# Reshaping a nanobody interface against a phage tail assembly protein

The target was a phage tail assembly protein from Parasutterella, possibly a single domain of it. Its binding site combined a helical face with neighbouring loops and strands.

Target sequence: MQLTVPVKFGEEEITELKFKKPSGRQIRETGFPFSLEAEGAMAMKAALCMKYISMCASIPMSVVEKLDPVDLVAASGEVCSFFGTREQDSSSTARSNS

Starting nanobody (VHH) sequence: QVQLQESGGGLVQAGGSLRLSCAASGTFSSETIPGWYRQAPGKERELVAGIISLSTPAYADSVKSRFTISRDNAKNTVYLQMNSLKPEDTAVYYCAAIDLARGPREYWGQGTQVTVSS

Structure prediction before any mutation:
């Protein structure tokens, strides 16, 4: 996932986040990053999503806390997608699955 | 429980070198983000060097090109090589490790004093 606003960690400028699937142990220790709402809707829980962003992108929470809000929402969507579908497209964006 | 033990601090003349070591004891996952932080008197603790995204070193501007972070996974040890030391580098240096396998949990060493005399 490319960041719209790069984040600095020291002199290093982070421009991209690379996500890996969370393990069953990480899920057990952390809980699900969403709640189920009425009618089966899913509401993302920001604090938990940020923990998953840290774990799945292998970055400190101090970096996650500096993400632009747009990038934070996008990253939250990326980590929540691990719980929704089995469609994992490593090149991702131009190919639509039905 | 994981405990971190720093070593290698001390008194050194300006222009000199030191190598800090951080040995981890106990058991934690291989998915760990190591780092070195420092705190000078009357200042906030600041990042000195860290490894992010499992492989990318990051440095504070004030130490770039002079300090090198490295990791020996077989020895469960992280190093900070400090070259061309300046009096401004005087601080307590802390090793940190963030365990990603158990929800992000931070482990900190007790710190080691580095004093650079002019």
């Amino acid at each position: 996932m490319q960041l719209t606003v790069p984040v600095k960690f020291g002199e290093e400028e982070i421009t991209e986040l690379k996500f890996k699937k969370p393990s069953g142990r990480q899920i057990r220790e952390t809980g699900f990053p969403f709640s189920l709402e009425a009618e089966g809707a899913m509401a993302m829980k920001a604090a938990l999503c940020m923990k998953y962003i840290s774990m799945c992108a292998s970055i400190p929470m101090s970096v996650v806390e500096k993400l632009d809000p747009v990038d934070l929402v996008a990253a939250s969507g990326e980590v929540c997608s691990f719980f929704g579908t089995r469609e994992q497209d490593s090149s991702s964006t131009a190919r639509s699955n039905s | 429980q994981v405990q971190l033990q720093e070593s290698g601090g001390g008194l050194v003349q300006a222009g000199g070198s030191l190598r800090l070591s951080c040995a981890a004891s106990g058991t934690f996952s291989s998915e760990t983000i190591p780092g070195w932080y420092r705190q000078a008197p009357g200042k906030e603790r600041e990042l000195v060097a860290g490894i992010i995204s499992l492989s990318t070193p990051a440095y504070a501007d004030s130490v770039k090109s002079r300090f090198t972070i490295s990791r020996d996974n077989a020895k469960n040890t992280v190093y900070l090589q400090m070259n061309s030391l300046k009096p401004e580098d005087t601080a307590v240096y802390y090793c940190a490790a963030i365990d990603l396998a158990r929800g992000p949990r931070e482990y900190w060493g007790q710190g080691t004093q580095v004093t650079v005399s002019s």

All structures and binding effects described here were predicted by computation, and none was measured. Numbering is sequential along each chain and follows no antibody scheme.

At the start, the binder's CDR3 loop lay against the helices around target Q26 and M55, while CDR1 reached target K20, I59 and P60. CDR2 and nearby framework residues stretched from target S58 to the strands around F9.

## CDR3 and the helical face

Round 1 made the replacement P104L in CDR3, where the proline rested against target K51, M55 and M61. The modelled interface improved. Leucine kept those partners and also reached target S54, probably because its longer nonpolar side chain fitted the methionine-lined patch more fully. P104L entered the parent sequence, the best design so far and the basis for further replacements.

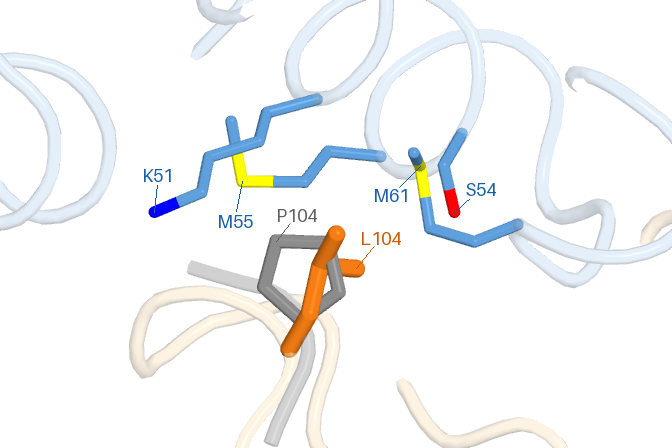
P104L beside target K51, S54, M55 and M61, with the old side chain in gray, the new one in orange and target residues in blue. In every panel, a dashed line is a polar contact in that particular model; the description keeps to bonds found in a majority of the models.

Round 2 tested L100T at a leucine that touched target S58 and made a backbone hydrogen bond to target Q26. This improved the modelled interface, and T100 was carried forward. Threonine kept the backbone bond, added a hydrogen bond to Q26 and packed against target M55, while binder L54 gained a backbone hydrogen bond to S58. A small side chain with a hydroxyl and a methyl group plausibly suited this boundary between polar and nonpolar surface.

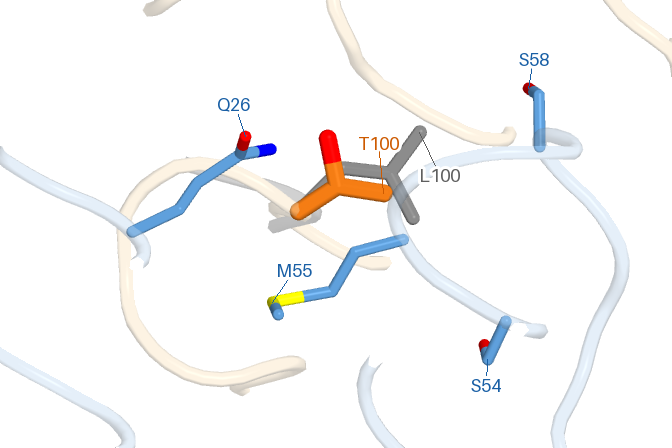
L100T with target Q26, S54, M55 and S58.

## CDR1 and CDR2 along the loops and strands

In round 3, L54I altered the CDR2 leucine that lay against target S58 and made a backbone hydrogen bond to it. The modelled interface deteriorated sharply, and the binder could not be placed with confidence. Isoleucine is the same size as leucine but branches closer to the backbone, which may have crowded the hydrogen-bonded segment.

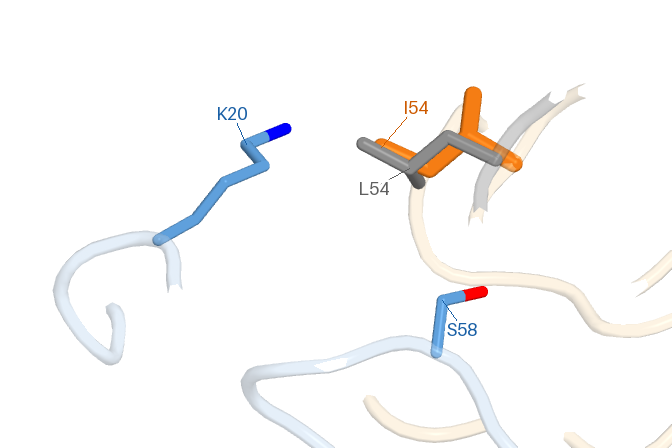
L54I with target K20 and S58.

Round 4 introduced Y59L at a binder tyrosine whose backbone was hydrogen-bonded to that of target E11. A large deterioration of the modelled interface followed, with no reliable pose. The contacts did not explain this, since leucine offers the same backbone groups.

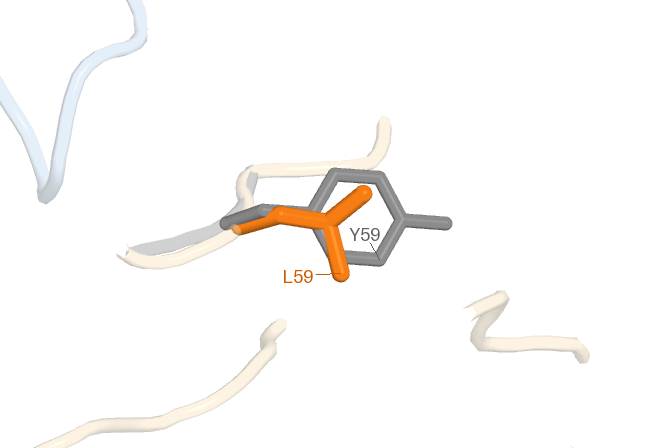
Y59L, with the variant laid onto the earlier design's pose.

Round 5 moved to CDR1 with I33L, replacing an isoleucine that sat on target S58, I59 and P60. The modelled interface deteriorated greatly, leaving the binding arrangement uncertain. Both residues are hydrophobic, so the shape of isoleucine probably mattered against this loop.

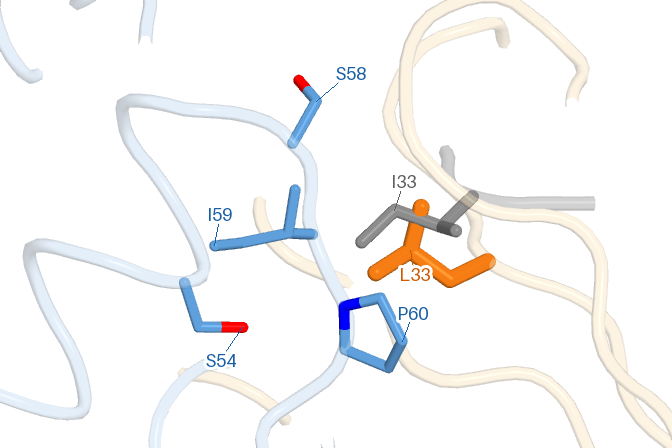
I33L near target S54, S58, I59 and P60.

In round 6, G50N added a side chain where the binder's glycine only grazed target F9. The result was a severe deterioration of the modelled interface, and no dependable pose emerged. The polar amide may have lacked both room and hydrogen-bond partners beside the aromatic ring.

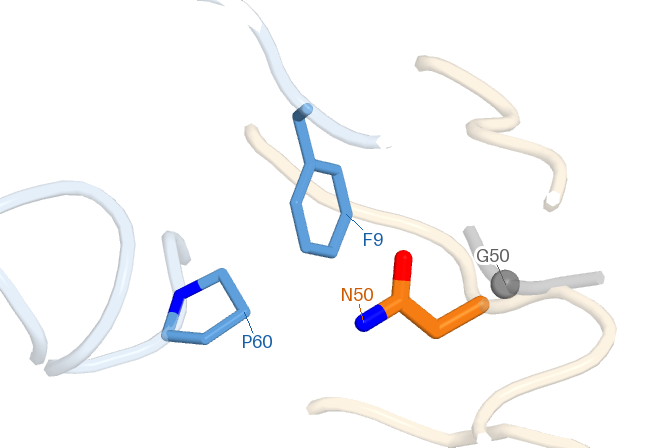
G50N beside target F9 and P60.

## The methionine patch and the strand edge

Round 7 restored the starting proline through L104P, removing the leucine that contacted target K51, S54, M55 and M61. The modelled interface deteriorated markedly, and the binder's position became uncertain. Proline's shorter reach was a likely cause. It had supported a pose in the starting design, however, so its cost may have depended on the threonine now at binder position 100.

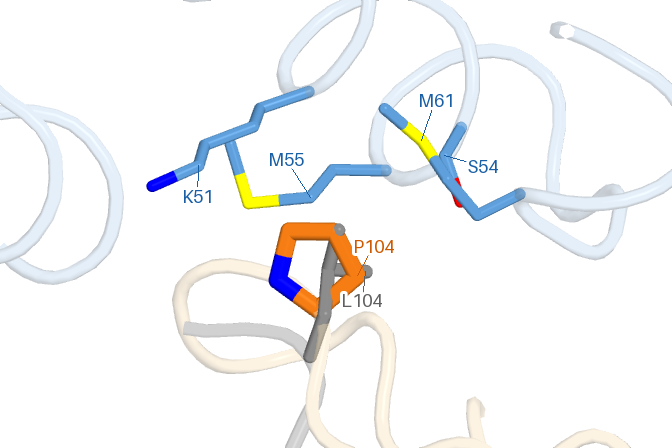
L104P with target K51, S54, M55 and M61.

Round 8 tried L104W, putting tryptophan in place of the same leucine on the methionine patch. The modelled interface deteriorated steeply, with no trustworthy placement. The rigid indole was probably too bulky for a space that accommodated leucine.

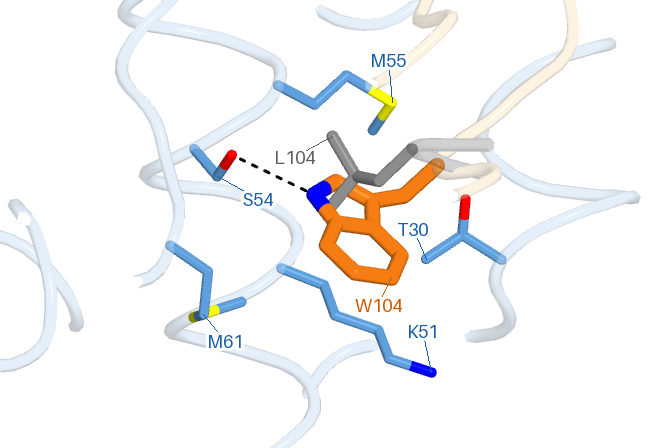
L104W among target T30, K51, S54, M55 and M61.

With Y59G, round 9 removed the side chain from the binder residue that paired its backbone with target E11. The deterioration in the modelled interface was large, and the pose was unresolved. Since leucine had also fared badly, the tyrosine ring may have supported the binder's local structure, although the interface contacts could not establish this.

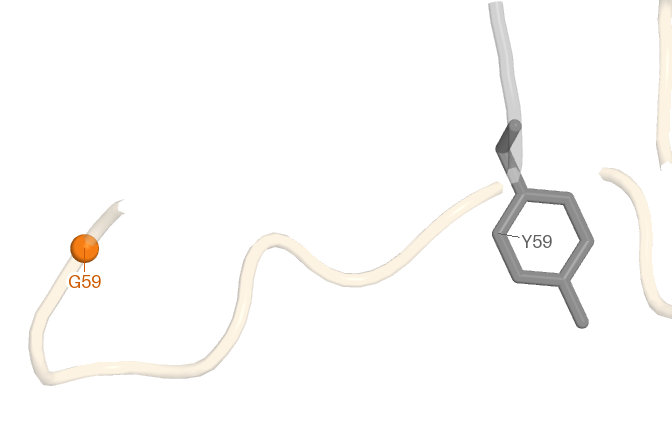
Y59G, shown by superimposing the variant on the earlier design's pose.

Round 10 made L104Q, exchanging the leucine on target K51, S54, M55 and M61 for glutamine. The modelled interface deteriorated heavily, and no convincing complex was predicted. Glutamine has enough reach, but burying its amide against methionines would probably sacrifice hydrogen bonds to water with little return.

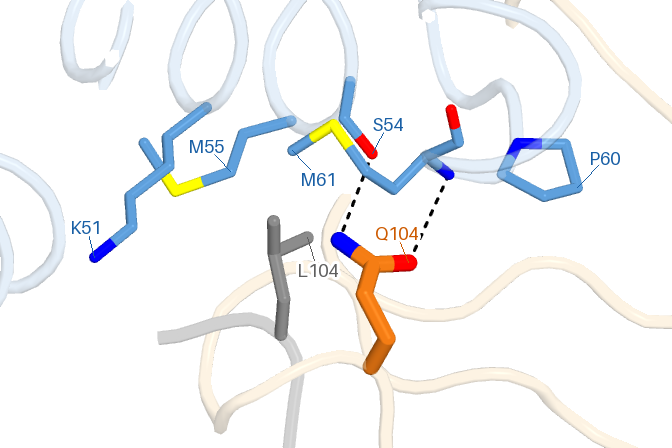
L104Q near target K51, S54, M55, P60 and M61.

## Where the helices meet the loop

In round 11, T100W replaced the threonine that hydrogen-bonded to target Q26 and touched target M55. The modelled interface deteriorated drastically, leaving no reliable contacts to inspect. Tryptophan removed the hydroxyl and added considerable bulk, either of which could have disrupted the fit.

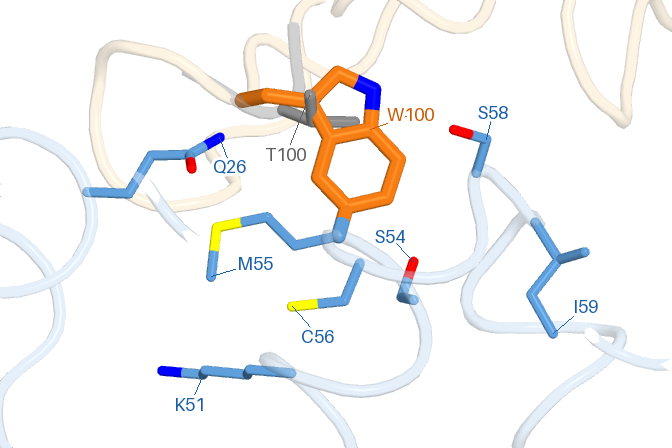
T100W amid target residues including Q26, S54, M55 and S58.

Round 12 applied I33Q to the CDR1 isoleucine covering target S58, I59 and P60. Here the modelled interface deteriorated severely, and the binder had no well-defined position. Together with I33L, this suggested a need for both the nonpolar character and the branching of isoleucine.

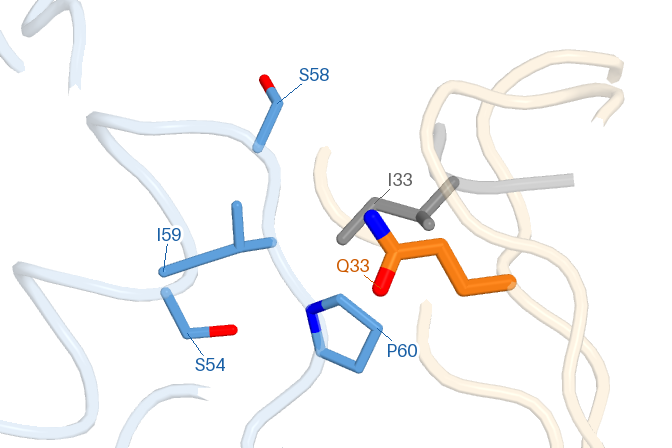
I33Q with target S54, S58, I59 and P60.

Round 13 tested L104T at the leucine spanning target K51, S54, M55 and M61. The modelled interface deteriorated by a wide margin, without a credible pose. Threonine was probably too short and polar here, although it had suited nearby binder position 100.

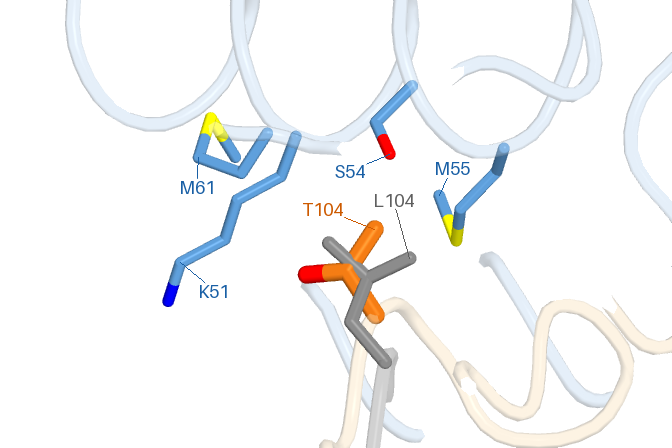
L104T beside target K51, S54, M55 and M61.

## CDR2 beside target F9 and S58

Round 14 made G50L at the glycine that lightly brushed target F9. The modelled interface deteriorated, though less than with asparagine. Leucine packed against target F9 and P60, and binder L54 reached target K20. However, binder I33 lost contact with P60, binder I52 lost F9, and L54 lost its backbone hydrogen bond to target S58. The added side chain seemed to gain its contacts by displacing its neighbours.

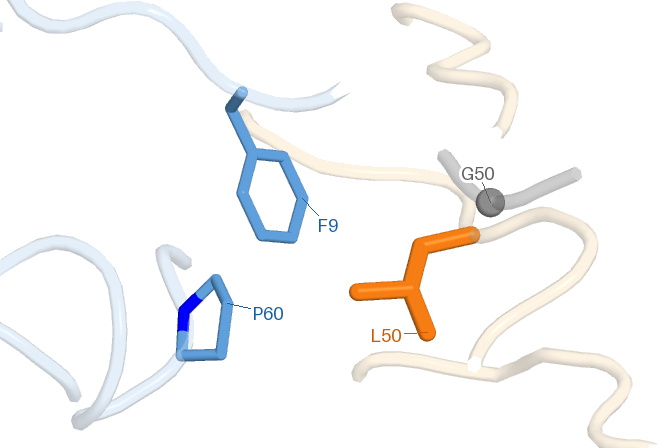
G50L with target F9 and P60.

In round 15, L54A shortened the leucine that met target S58 through packing and a backbone hydrogen bond. The modelled interface deteriorated and the pose was uncertain, perhaps because a methyl group offered too little packing surface. The parent sequence still carried only P104L/L100T.

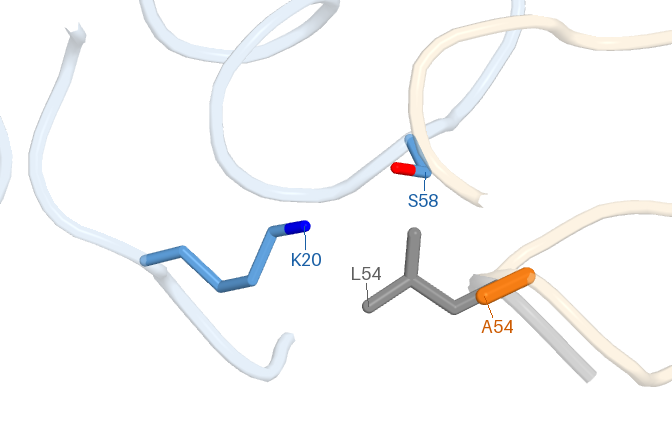
L54A near target K20 and S58.

Round 16 introduced L54F, placing an aromatic ring where that leucine met target S58. The modelled interface improved greatly, and F54 joined the parent sequence. Phenylalanine preserved the packing and backbone hydrogen bond at S58 while reaching target K20, C56 and A57. Elsewhere, binder E31 gained a hydrogen bond to target S23 and binder K64 gained contact with target E11, while binder T100 lost its backbone bond to target Q26. The ring probably covered surface that the smaller residues could not, without isoleucine's branch beside the backbone.

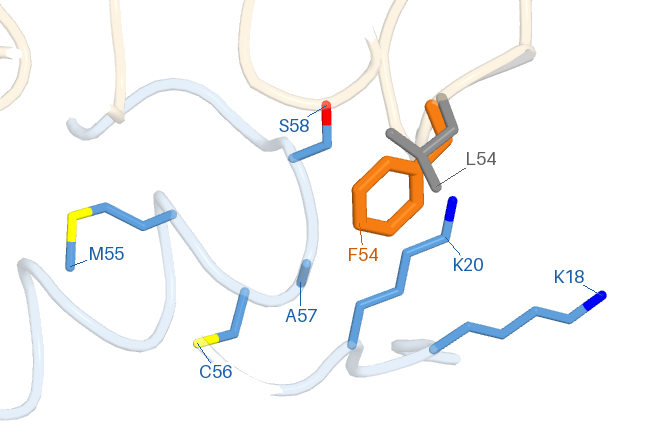
L54F among target K18, K20, M55, C56, A57 and S58.

## The whole interface

The best design carried L54F/L100T/P104L. Its modelled interface was confidently predicted and greatly improved over the start.

Final sequence: QVQLQESGGGLVQAGGSLRLSCAASGTFSSETIPGWYRQAPGKERELVAGIISFSTPAYADSVKSRFTISRDNAKNTVYLQMNSLKPEDTAVYYCAAIDTARGLREYWGQGTQVTVSS

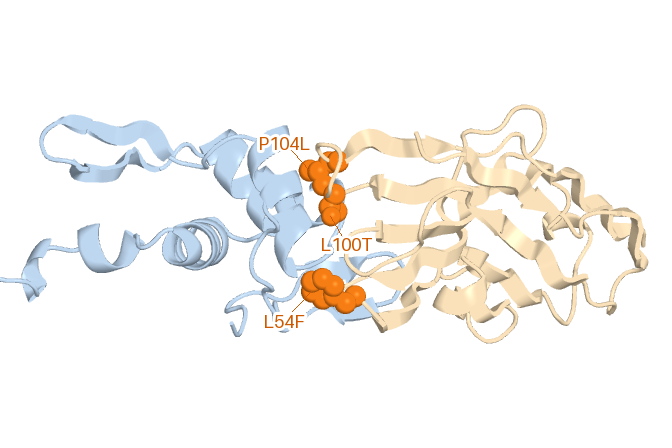
The whole final complex, with the target in pale blue, the binder in pale orange and side chains that differ from the start as orange spheres.

Against this target, the predictions favored an aromatic ring at binder position 54, over target K20 and C56 to S58, and a small hydrogen-bonding threonine at 100, beside target Q26. At binder position 104 they favored a medium-sized nonpolar leucine on target M55 and M61 over shorter, bulkier or polar residues. They also favored keeping binder I33 against the loop at target P60, Y59 at the backbone pairing with target E11, and glycine at 50 beside target F9.

The changes to avoid, by these predictions, were added bulk at binder position 50, tryptophan at 100, a shortened side chain at 54, and swaps between leucine and isoleucine at 33 or 54, where branching appeared to matter even when size stayed the same.